Designing a minibinder against an Ostreidae SCP domain protein

How can a small helical protein hold a surface that is both oily and polar? That was the problem posed by this site on an SCP domain-containing protein from the oyster family, Ostreidae. Aromatic rings offered surface to bury, but among them lay charges, hydroxyls and backbone groups that would need partners once water was displaced.

The target sequence: MNTNLCPFPVLFFLQVLTLCSGNYVQEHNAIRSMVDPPAANMKKLMYSRELESIAQQHASGCSFNHNDHRSRQSHVFSSVGENIFYGRKGDNITDAIEYWREQGDYYNIRTNECQLFKFCEYYTQVTWADSNYVGCGKSDCGENSFIVCNYASSITLNQRPYIPSRL

The starting binder, 65 residues long: MDERIRRVLRLLREIERVFRRALRRGRKVSDAERQRLIDELVELGFHPNDAIEILQVIKQQVRRQ

Predicted structure:
Amino acid sequence: MNTNLCPFPVLFFLQVLTLCSGNYVQEHNAIRSMVDPPAANMKKLMYSRELESIAQQHASGCSFNHNDHRSRQSHVFSSVGENIFYGRKGDNITDAIEYWREQGDYYNIRTNECQLFKFCEYYTQVTWADSNYVGCGKSDCGENSFIVCNYASSITLNQRPYIPSRL
Amino acid sequence: MDERIRRVLRLLREIERVFRRALRRGRKVSDAERQRLIDELVELGFHPNDAIEILQVIKQQVRRQ
């Protein structure tokens, strides 16, 4: 119940394993609250133990591949989205979230287009307004790490992730 | 002409052939062969996460044909 709210700037300065760095839900919500242009309809993500278990089990397989069975593995949610991260040994969920946020630099919400040869779905999943839940897992896979986050719901292709408040 | 672009195009065609062959044989591309293809894209300058998505796109493309 006593969840500490941590603004994104504080999380950024309080590097590795502060009270805020271990809470990937708060990290997502910081990004979602600070989208530019501002969102009119951004929901706050909640932790899901089921999605975390699905993500952790998939990460533990070290496949570096999307989980094609993720929606069937959920007993609660009918549509489960996914972001994955192929990292170096020692990378953590915070590093993955930052990489996914950075893909927004290639995304234009006005046109709903991604720069040629880029993949913006990582960013659009992080900022998907209609997502309500997230769960993440990490595995060390030799000299690499594999990080997985699962979301309820998944993105919808060709749809903007959120409604800009100043369009 | 950029030699790196030529190498990328050749690799993309090889990736397509690998997935097409696996589909014809009713098999999945092995984890080892998949990792080799990812590593080759990385050596050509792709971020590992982009390499993964390139393989996914080509796999889906082959399955629709």
């Amino acid at each position: 119940m006593n969840t500490n709210l941590c603004p994104f700037p504080v999380l950024f300065f309080l590097q590795v394993l502060t009270l805020c760095s271990g809470n990937y839900v708060q990290e997502h919500n910081a990004i979602r609250s600070m989208v530019d242009p501002p969102a009119a309809n951004m929901k706050k993500l909640m932790y899901s133990r089921e999605l975390e278990s699905i993500a952790q089990q998939h990460a533990s397989g070290c496949s570096f591949n999307h989980n094609d069975h993720r929606s069937r593995q959920s007993h609660v949610f009918s549509s489960v989205g996914e972001n994955i991260f192929y990292g170096r040994k020692g990378d953590n969920i915070t590093d993955a979230i930052e990489y996914w946020r950075e893909q927004g630099d290639y995304y234009n919400i006005r046109t709903n287009e991604c720069q040629l040869f880029k993949f913006c779905e990582y960013y659009t999943q992080v900022t998907w307004a209609d997502s309500n839940y997230v769960g993440c897992g990490k595995s060390d896979c030799g000299e690499n790490s594999f990080i997985v986050c699962n979301y309820a719901s998944s993105i919808t292709l060709n749809q903007r992730p959120y409604i800009p408040s100043r369009l | 002409m950029d030699e790196r672009i030529r190498r990328v195009l050749r690799l993309l065609r090889e990736i397509e052939r690998v997935f097409r062959r696996a589909l014809r044989r009713g098999r999945k591309v092995s984890d080892a062969e998949r990792q080799r293809l990812i590593d080759e894209l990385v050596e050509l300058g792709f971020h590992p996460n982009d390499a993964i998505e390139i393989l996914q796109v080509i796999k889906q493309q082959v399955r629709r044909q």

All structures and outcomes were computed rather than measured, each effect coming from a comparison of predicted interfaces. Every variant was made from, and compared with, the best design so far, the current lead. Mutations were always in the binder.

1. Pro48 to Ala with Glu53 to Leu, both in helix 3, was predicted to impair binding. Pro48 had rested against the target's Tyr86, while Glu53 had hydrogen-bonded to its His66 and Tyr122. Leucine cannot make those bonds, but the variant could not be placed reliably, and neither mutation could be blamed alone.

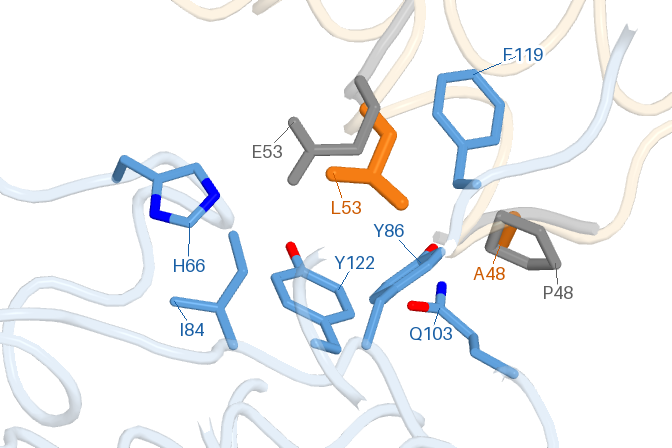
Pro48 to Ala and Glu53 to Leu near the target's His66, Tyr86 and Tyr122, with old side chains gray, new ones orange and target residues blue. In every panel, a dashed line is a polar contact in that particular model; only those that persist from model to model count as bonds in the text.

2. The Glu53 to Asn variant was predicted to bind less strongly than the current lead. Its position on the target was uncertain. Asparagine is polar but shorter, and perhaps could not reach the target's His66 and Tyr122.

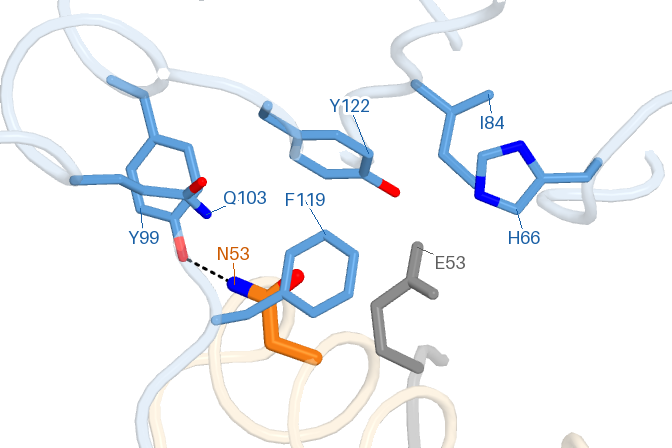
Glu53 to Asn, with the target's His66, Phe119 and Tyr122.

3. Asn49 to Gln: predicted binding deteriorated. In helix 3, Asn49 had nestled against the target's Phe85, Tyr86 and Tyr99 and hydrogen-bonded to the Tyr86 backbone. No dependable placement emerged, but the same amide on a longer arm plausibly fitted that niche poorly.

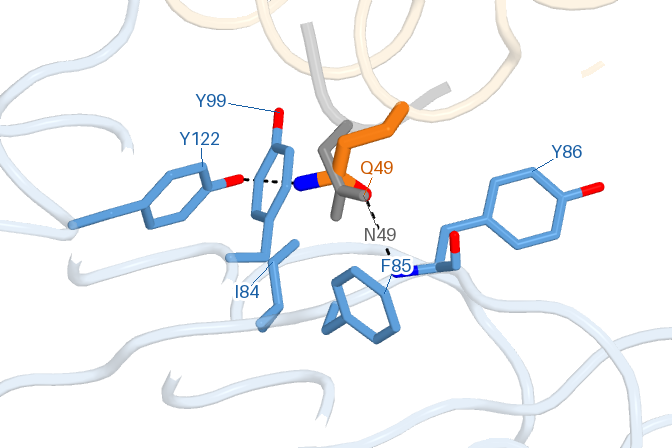
Asn49 to Gln, with the target's Phe85, Tyr86 and Tyr99.

4. Asn49 to Leu with Ile52 to Val was expected to impair binding severely. Leucine removed the amide that had bonded to the target's backbone, and valine shortened a helix 3 side chain lying against the target's Phe64 and Tyr86. Either could have mattered, and the new contacts were unresolved.

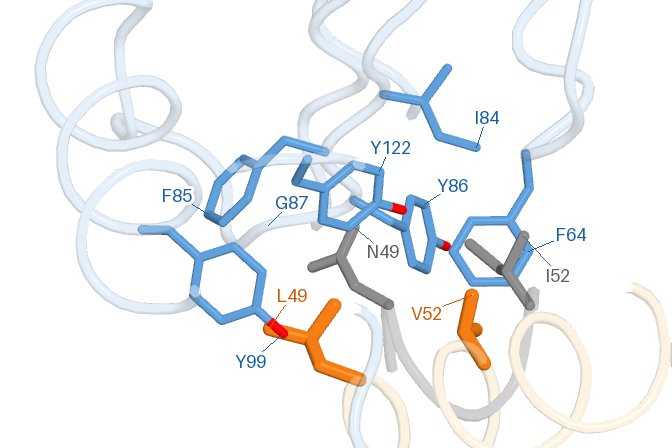
Asn49 to Leu and Ile52 to Val, with the target's Phe64, Phe85 and Tyr86.

5. The Leu41 to Phe variant was predicted to bind far more strongly, and became the current lead. Neither side chain at this helix 2 position touched the target consistently, so I infer an indirect effect, perhaps through the binder's own packing. Elsewhere, the binder's Leu12 and Phe46 met the target's Phe117, and Asn49 gained a bond to the target's Ile84 backbone while losing its packing against Tyr86.

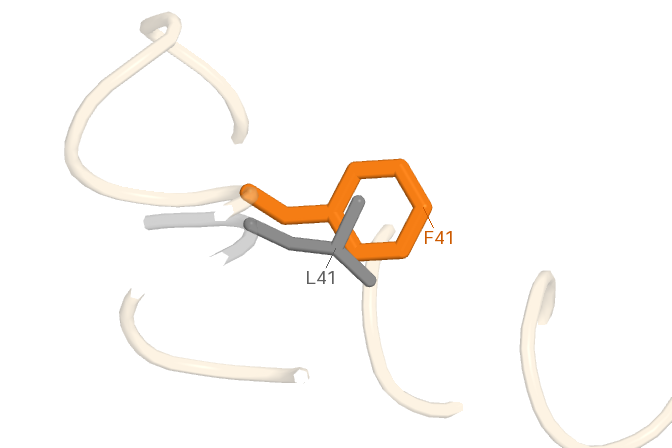
Leu41 to Phe, with no target residue near enough to be drawn.

6. Val8 to Ile, Arg27 to Glu, Gln35 to Leu and Arg63 to Glu: predicted binding held about steady, and the current lead stayed. In helix 2, Leu35 traded a hydrogen bond with the target's Tyr86 for nonpolar contact with its Phe64. The other mutated residues made no lasting target contact. Contacts with the target's Phe117 and Lys118 faded, so gains and losses may have cancelled.

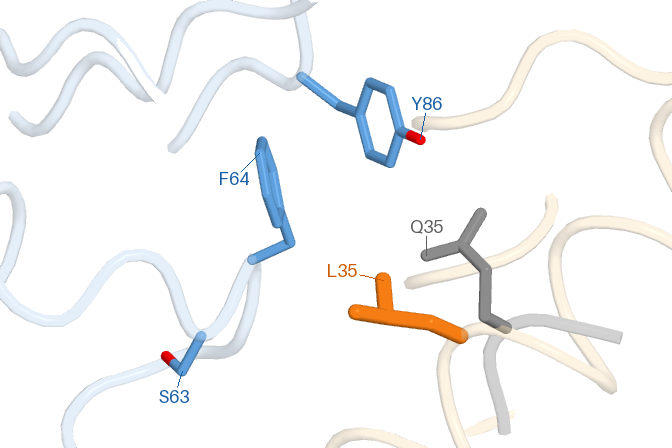
Gln35 to Leu, with the target's Ser63, Phe64 and Tyr86.

7. Arg34 to Tyr, Asp50 to Glu, Ile52 to Val and Glu53 to Tyr together were predicted to impair binding greatly. Arg34, in helix 2, had bonded to the backbone of the target's Ser63 and Phe64, and Asp50, in helix 3, had formed a salt bridge with its Lys118. Bulky rings replaced flexible hydrogen-bonding side chains, but with no trustworthy model the cause remained open.

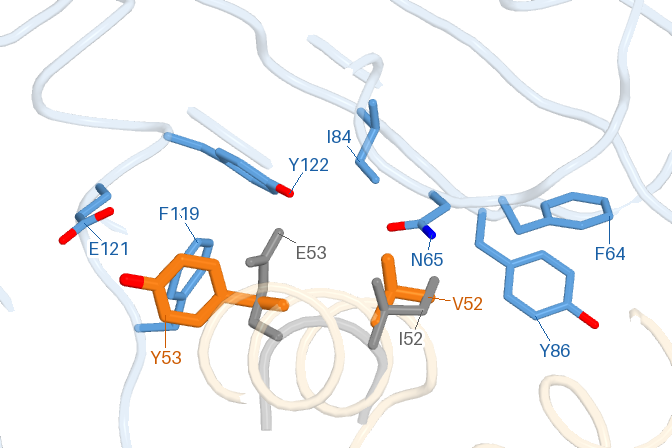
Glu53 to Tyr and Ile52 to Val, with the target's Phe64, Tyr86, Phe119 and Tyr122.

8. The Glu53 to Asp variant was expected to bind far less strongly than the current lead. Aspartate bonded to the target's Tyr99 and Gln103 instead of His66 and Tyr122, and the binder shifted. The charge was unchanged, which suggested that reach mattered here.

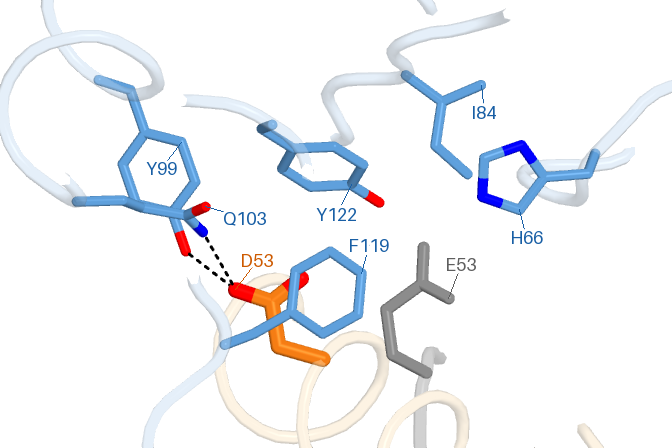
Glu53 to Asp, with the target's His66, Tyr99, Gln103 and Tyr122.

9. Asp50 to Ser: predicted binding deteriorated sharply. The salt bridge to the target's Lys118 vanished, and serine only grazed its Tyr99. The binder moved and lost contact with the target's Phe117, so the negative charge may have helped to orient it.

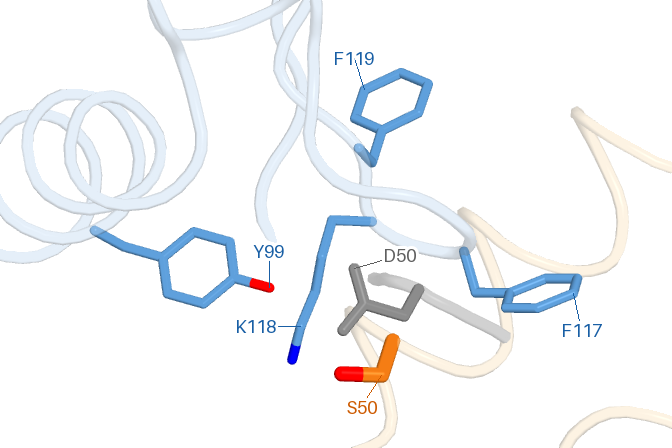
Asp50 to Ser, with the target's Tyr99, Phe117 and Lys118.

10. Lys28 to Glu, Arg34 to Asn, His47 to Asp and Gln60 to Lys together were predicted to improve binding, and all were carried forward. Previously unengaged, Lys60 in helix 3 now formed a salt bridge with the target's Glu121, and Glu28, in a loop, bonded to its His69 despite the like charge of its Asp68 nearby. Asn34 kept the backbone bonds arginine had made, while Asp47, in another loop, gave up contact with the target's Tyr99. The new polar pairs may have helped, but none was tested alone.

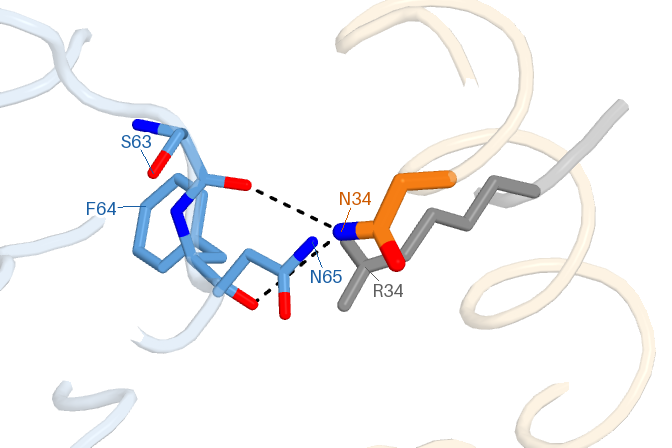
Arg34 to Asn, with the target's Ser63, Phe64 and Asn65.

11. The variant combining Asn34 to Asp and Asn49 to Phe was predicted to bind far less strongly. It found no reliable placement. Both asparagines had bonded to the target's backbone, and neither replacement side chain could donate a hydrogen bond, a plausible explanation.

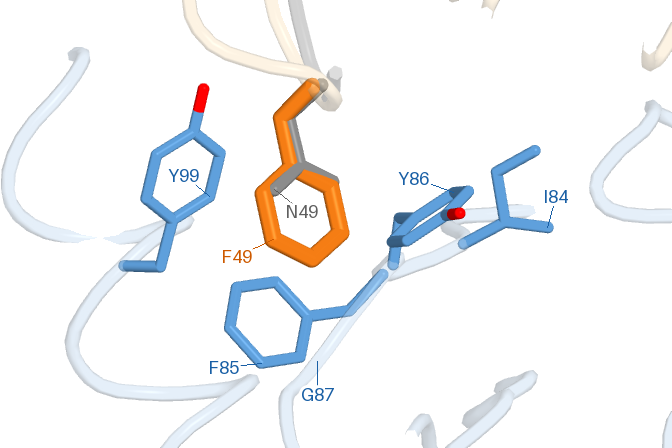
Asn49 to Phe, laid onto the earlier design's pose, with the target's Phe85, Tyr86 and Tyr99.

12. Asn34 to Gln with Pro48 to Ile: predicted binding fell steeply. Gln34 bonded to the target's Asn65 instead of the Ser63 and Phe64 backbone. Ile48 still touched the target's Tyr86, although the binder's Ile52 no longer did. The lost backbone bonds were a likely cost, but replacing a rigid proline may also have contributed.

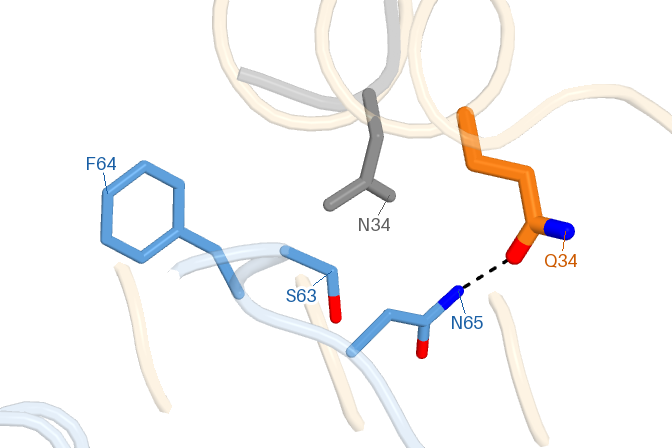
Asn34 to Gln, with the target's Ser63, Phe64 and Asn65.

13. Ile52 to Leu was expected to impair binding. Both isomers lay against the target's Phe64, Ile84 and Tyr86, so the contacts did not explain the loss. Isoleucine's branching may simply have fitted better.

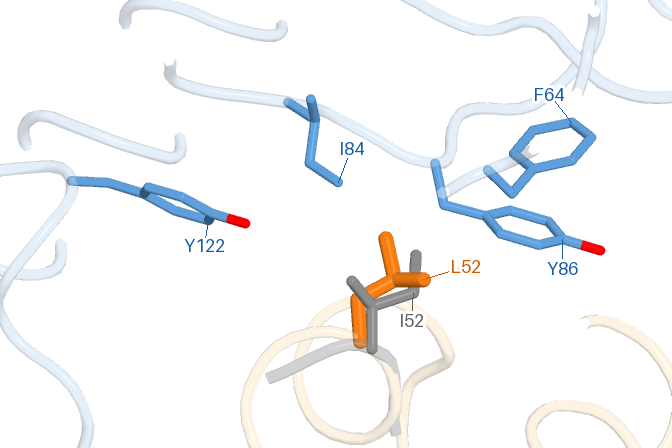
Ile52 to Leu, with the target's Phe64, Ile84 and Tyr86.

14. The Ile38 to Val variant was predicted to bind far less strongly than the current lead. One carbon shorter, this helix 2 residue no longer reached the target's Tyr86, and the binder's Asn34 lost its backbone bonds. Ile38 apparently braced that part of the interface.

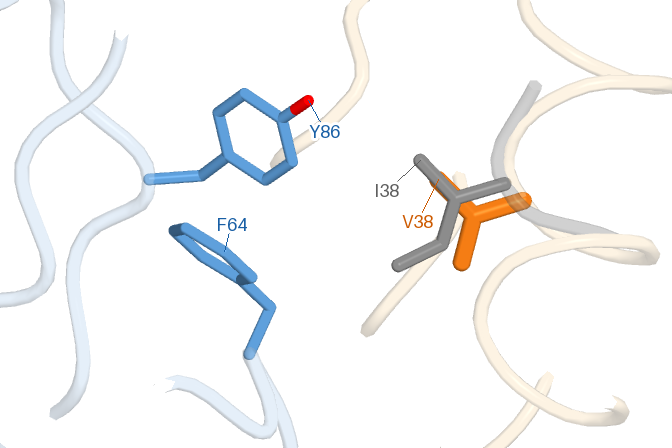
Ile38 to Val, with the target's Phe64 and Tyr86.

15. Asp50 to Glu with Glu53 to Gln: predicted binding improved, giving a new current lead. Position 50, no longer paired with the target's Lys118, only brushed its Tyr99 and Phe119 before and after. Gln53 stayed against the target's Phe119 and Tyr122 but moved its hydrogen bond from Tyr122 to Gln103, and the binder's Asp47 gained one to Tyr99. A neutral amide of glutamate's length may have been easier to bury, though the mutations were not separated.

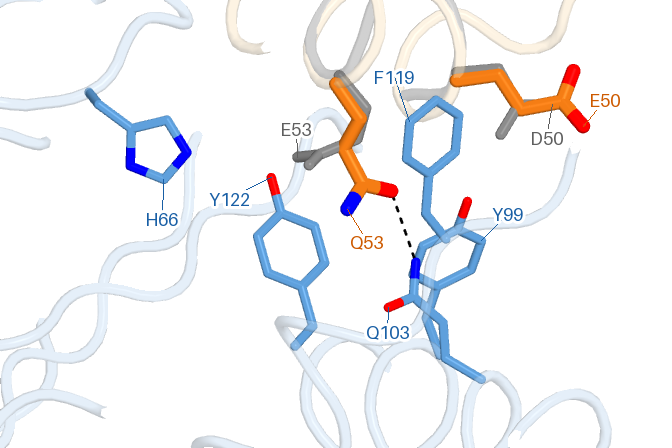
Asp50 to Glu and Glu53 to Gln, with the target's Tyr99, Gln103, Phe119 and Tyr122.

16. Ile38 to Ala was predicted to impair binding severely. As with valine, contact with the target's Tyr86 disappeared, along with the backbone bonds from the binder's Asn34. The binder's Gln35 also lost its bond to Tyr86, supporting the idea that bulk here steadied the neighbors.

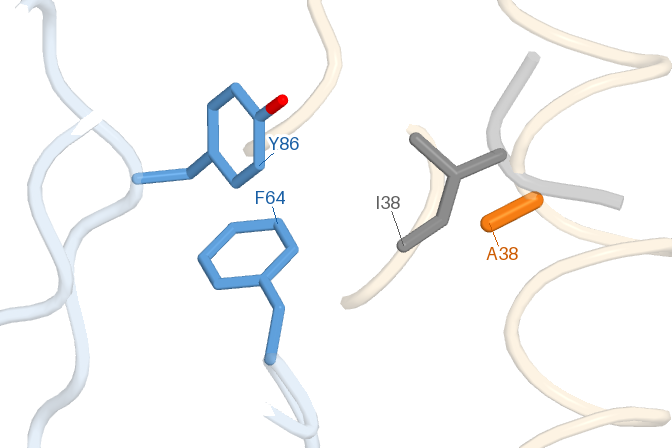
Ile38 to Ala, with the target's Phe64 and Tyr86.

17. The variant pairing Pro48 to Glu with Asn49 to Val was expected to bind far less strongly. Its placement was unresolved. A charge replaced the ring beside the target's Tyr86, and valine lacked the amide for bonding to that residue's backbone. Either could have been responsible.

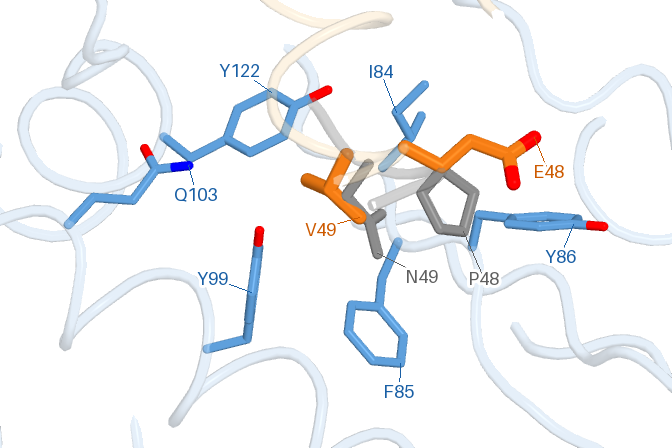
Pro48 to Glu and Asn49 to Val, with the target's Phe85, Tyr86 and Tyr99.

The best design was therefore variant 15, which also carried the mutations of variants 5 and 10. Its interface was confidently modelled, and its predicted binding was far stronger than at the start.

The final sequence: MDERIRRVLRLLREIERVFRRALRRGREVSDAENQRLIDEFVELGFDPNEAIQILQVIKKQVRRQ

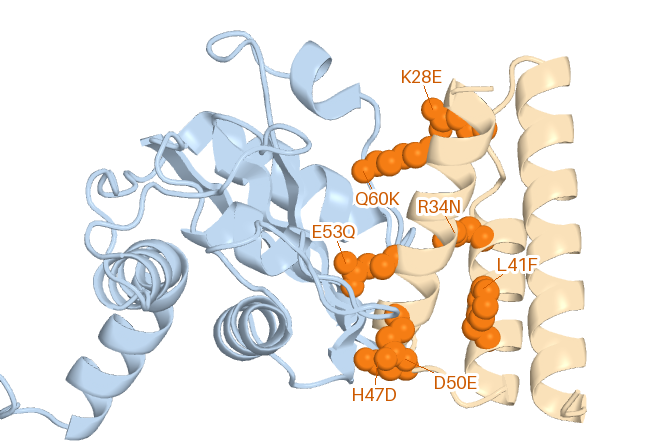
The final complex, with the target pale blue, the binder pale orange and side chains that differ from the start as orange spheres.

So what did this target want? The predictions favored nonpolar cover for its Tyr86 and Phe64, supplied by the binder's Ile38 and Ile52, with Pro48 alongside. They favored hydrogen bonds to its backbone, from Asn49 and from asparagine or arginine at binder position 34. Position 53 suited a long polar side chain, glutamate or glutamine, against the target's Phe119 and Tyr122, and position 50 suited an acid. The binder's Phe41 was predicted to help without lasting target contact. At the rim, the binder's Lys59 and Arg63 paired with the target's Asp68, and Lys60 with its Glu121, though their individual worth was untested.

The predictions argued against shrinking Ile38, shortening position 53, placing serine at 50 or replacing Asn49. Even similar side chains, such as leucine for Ile52, were disfavored, so exact length and shape appeared to matter as much as chemical class.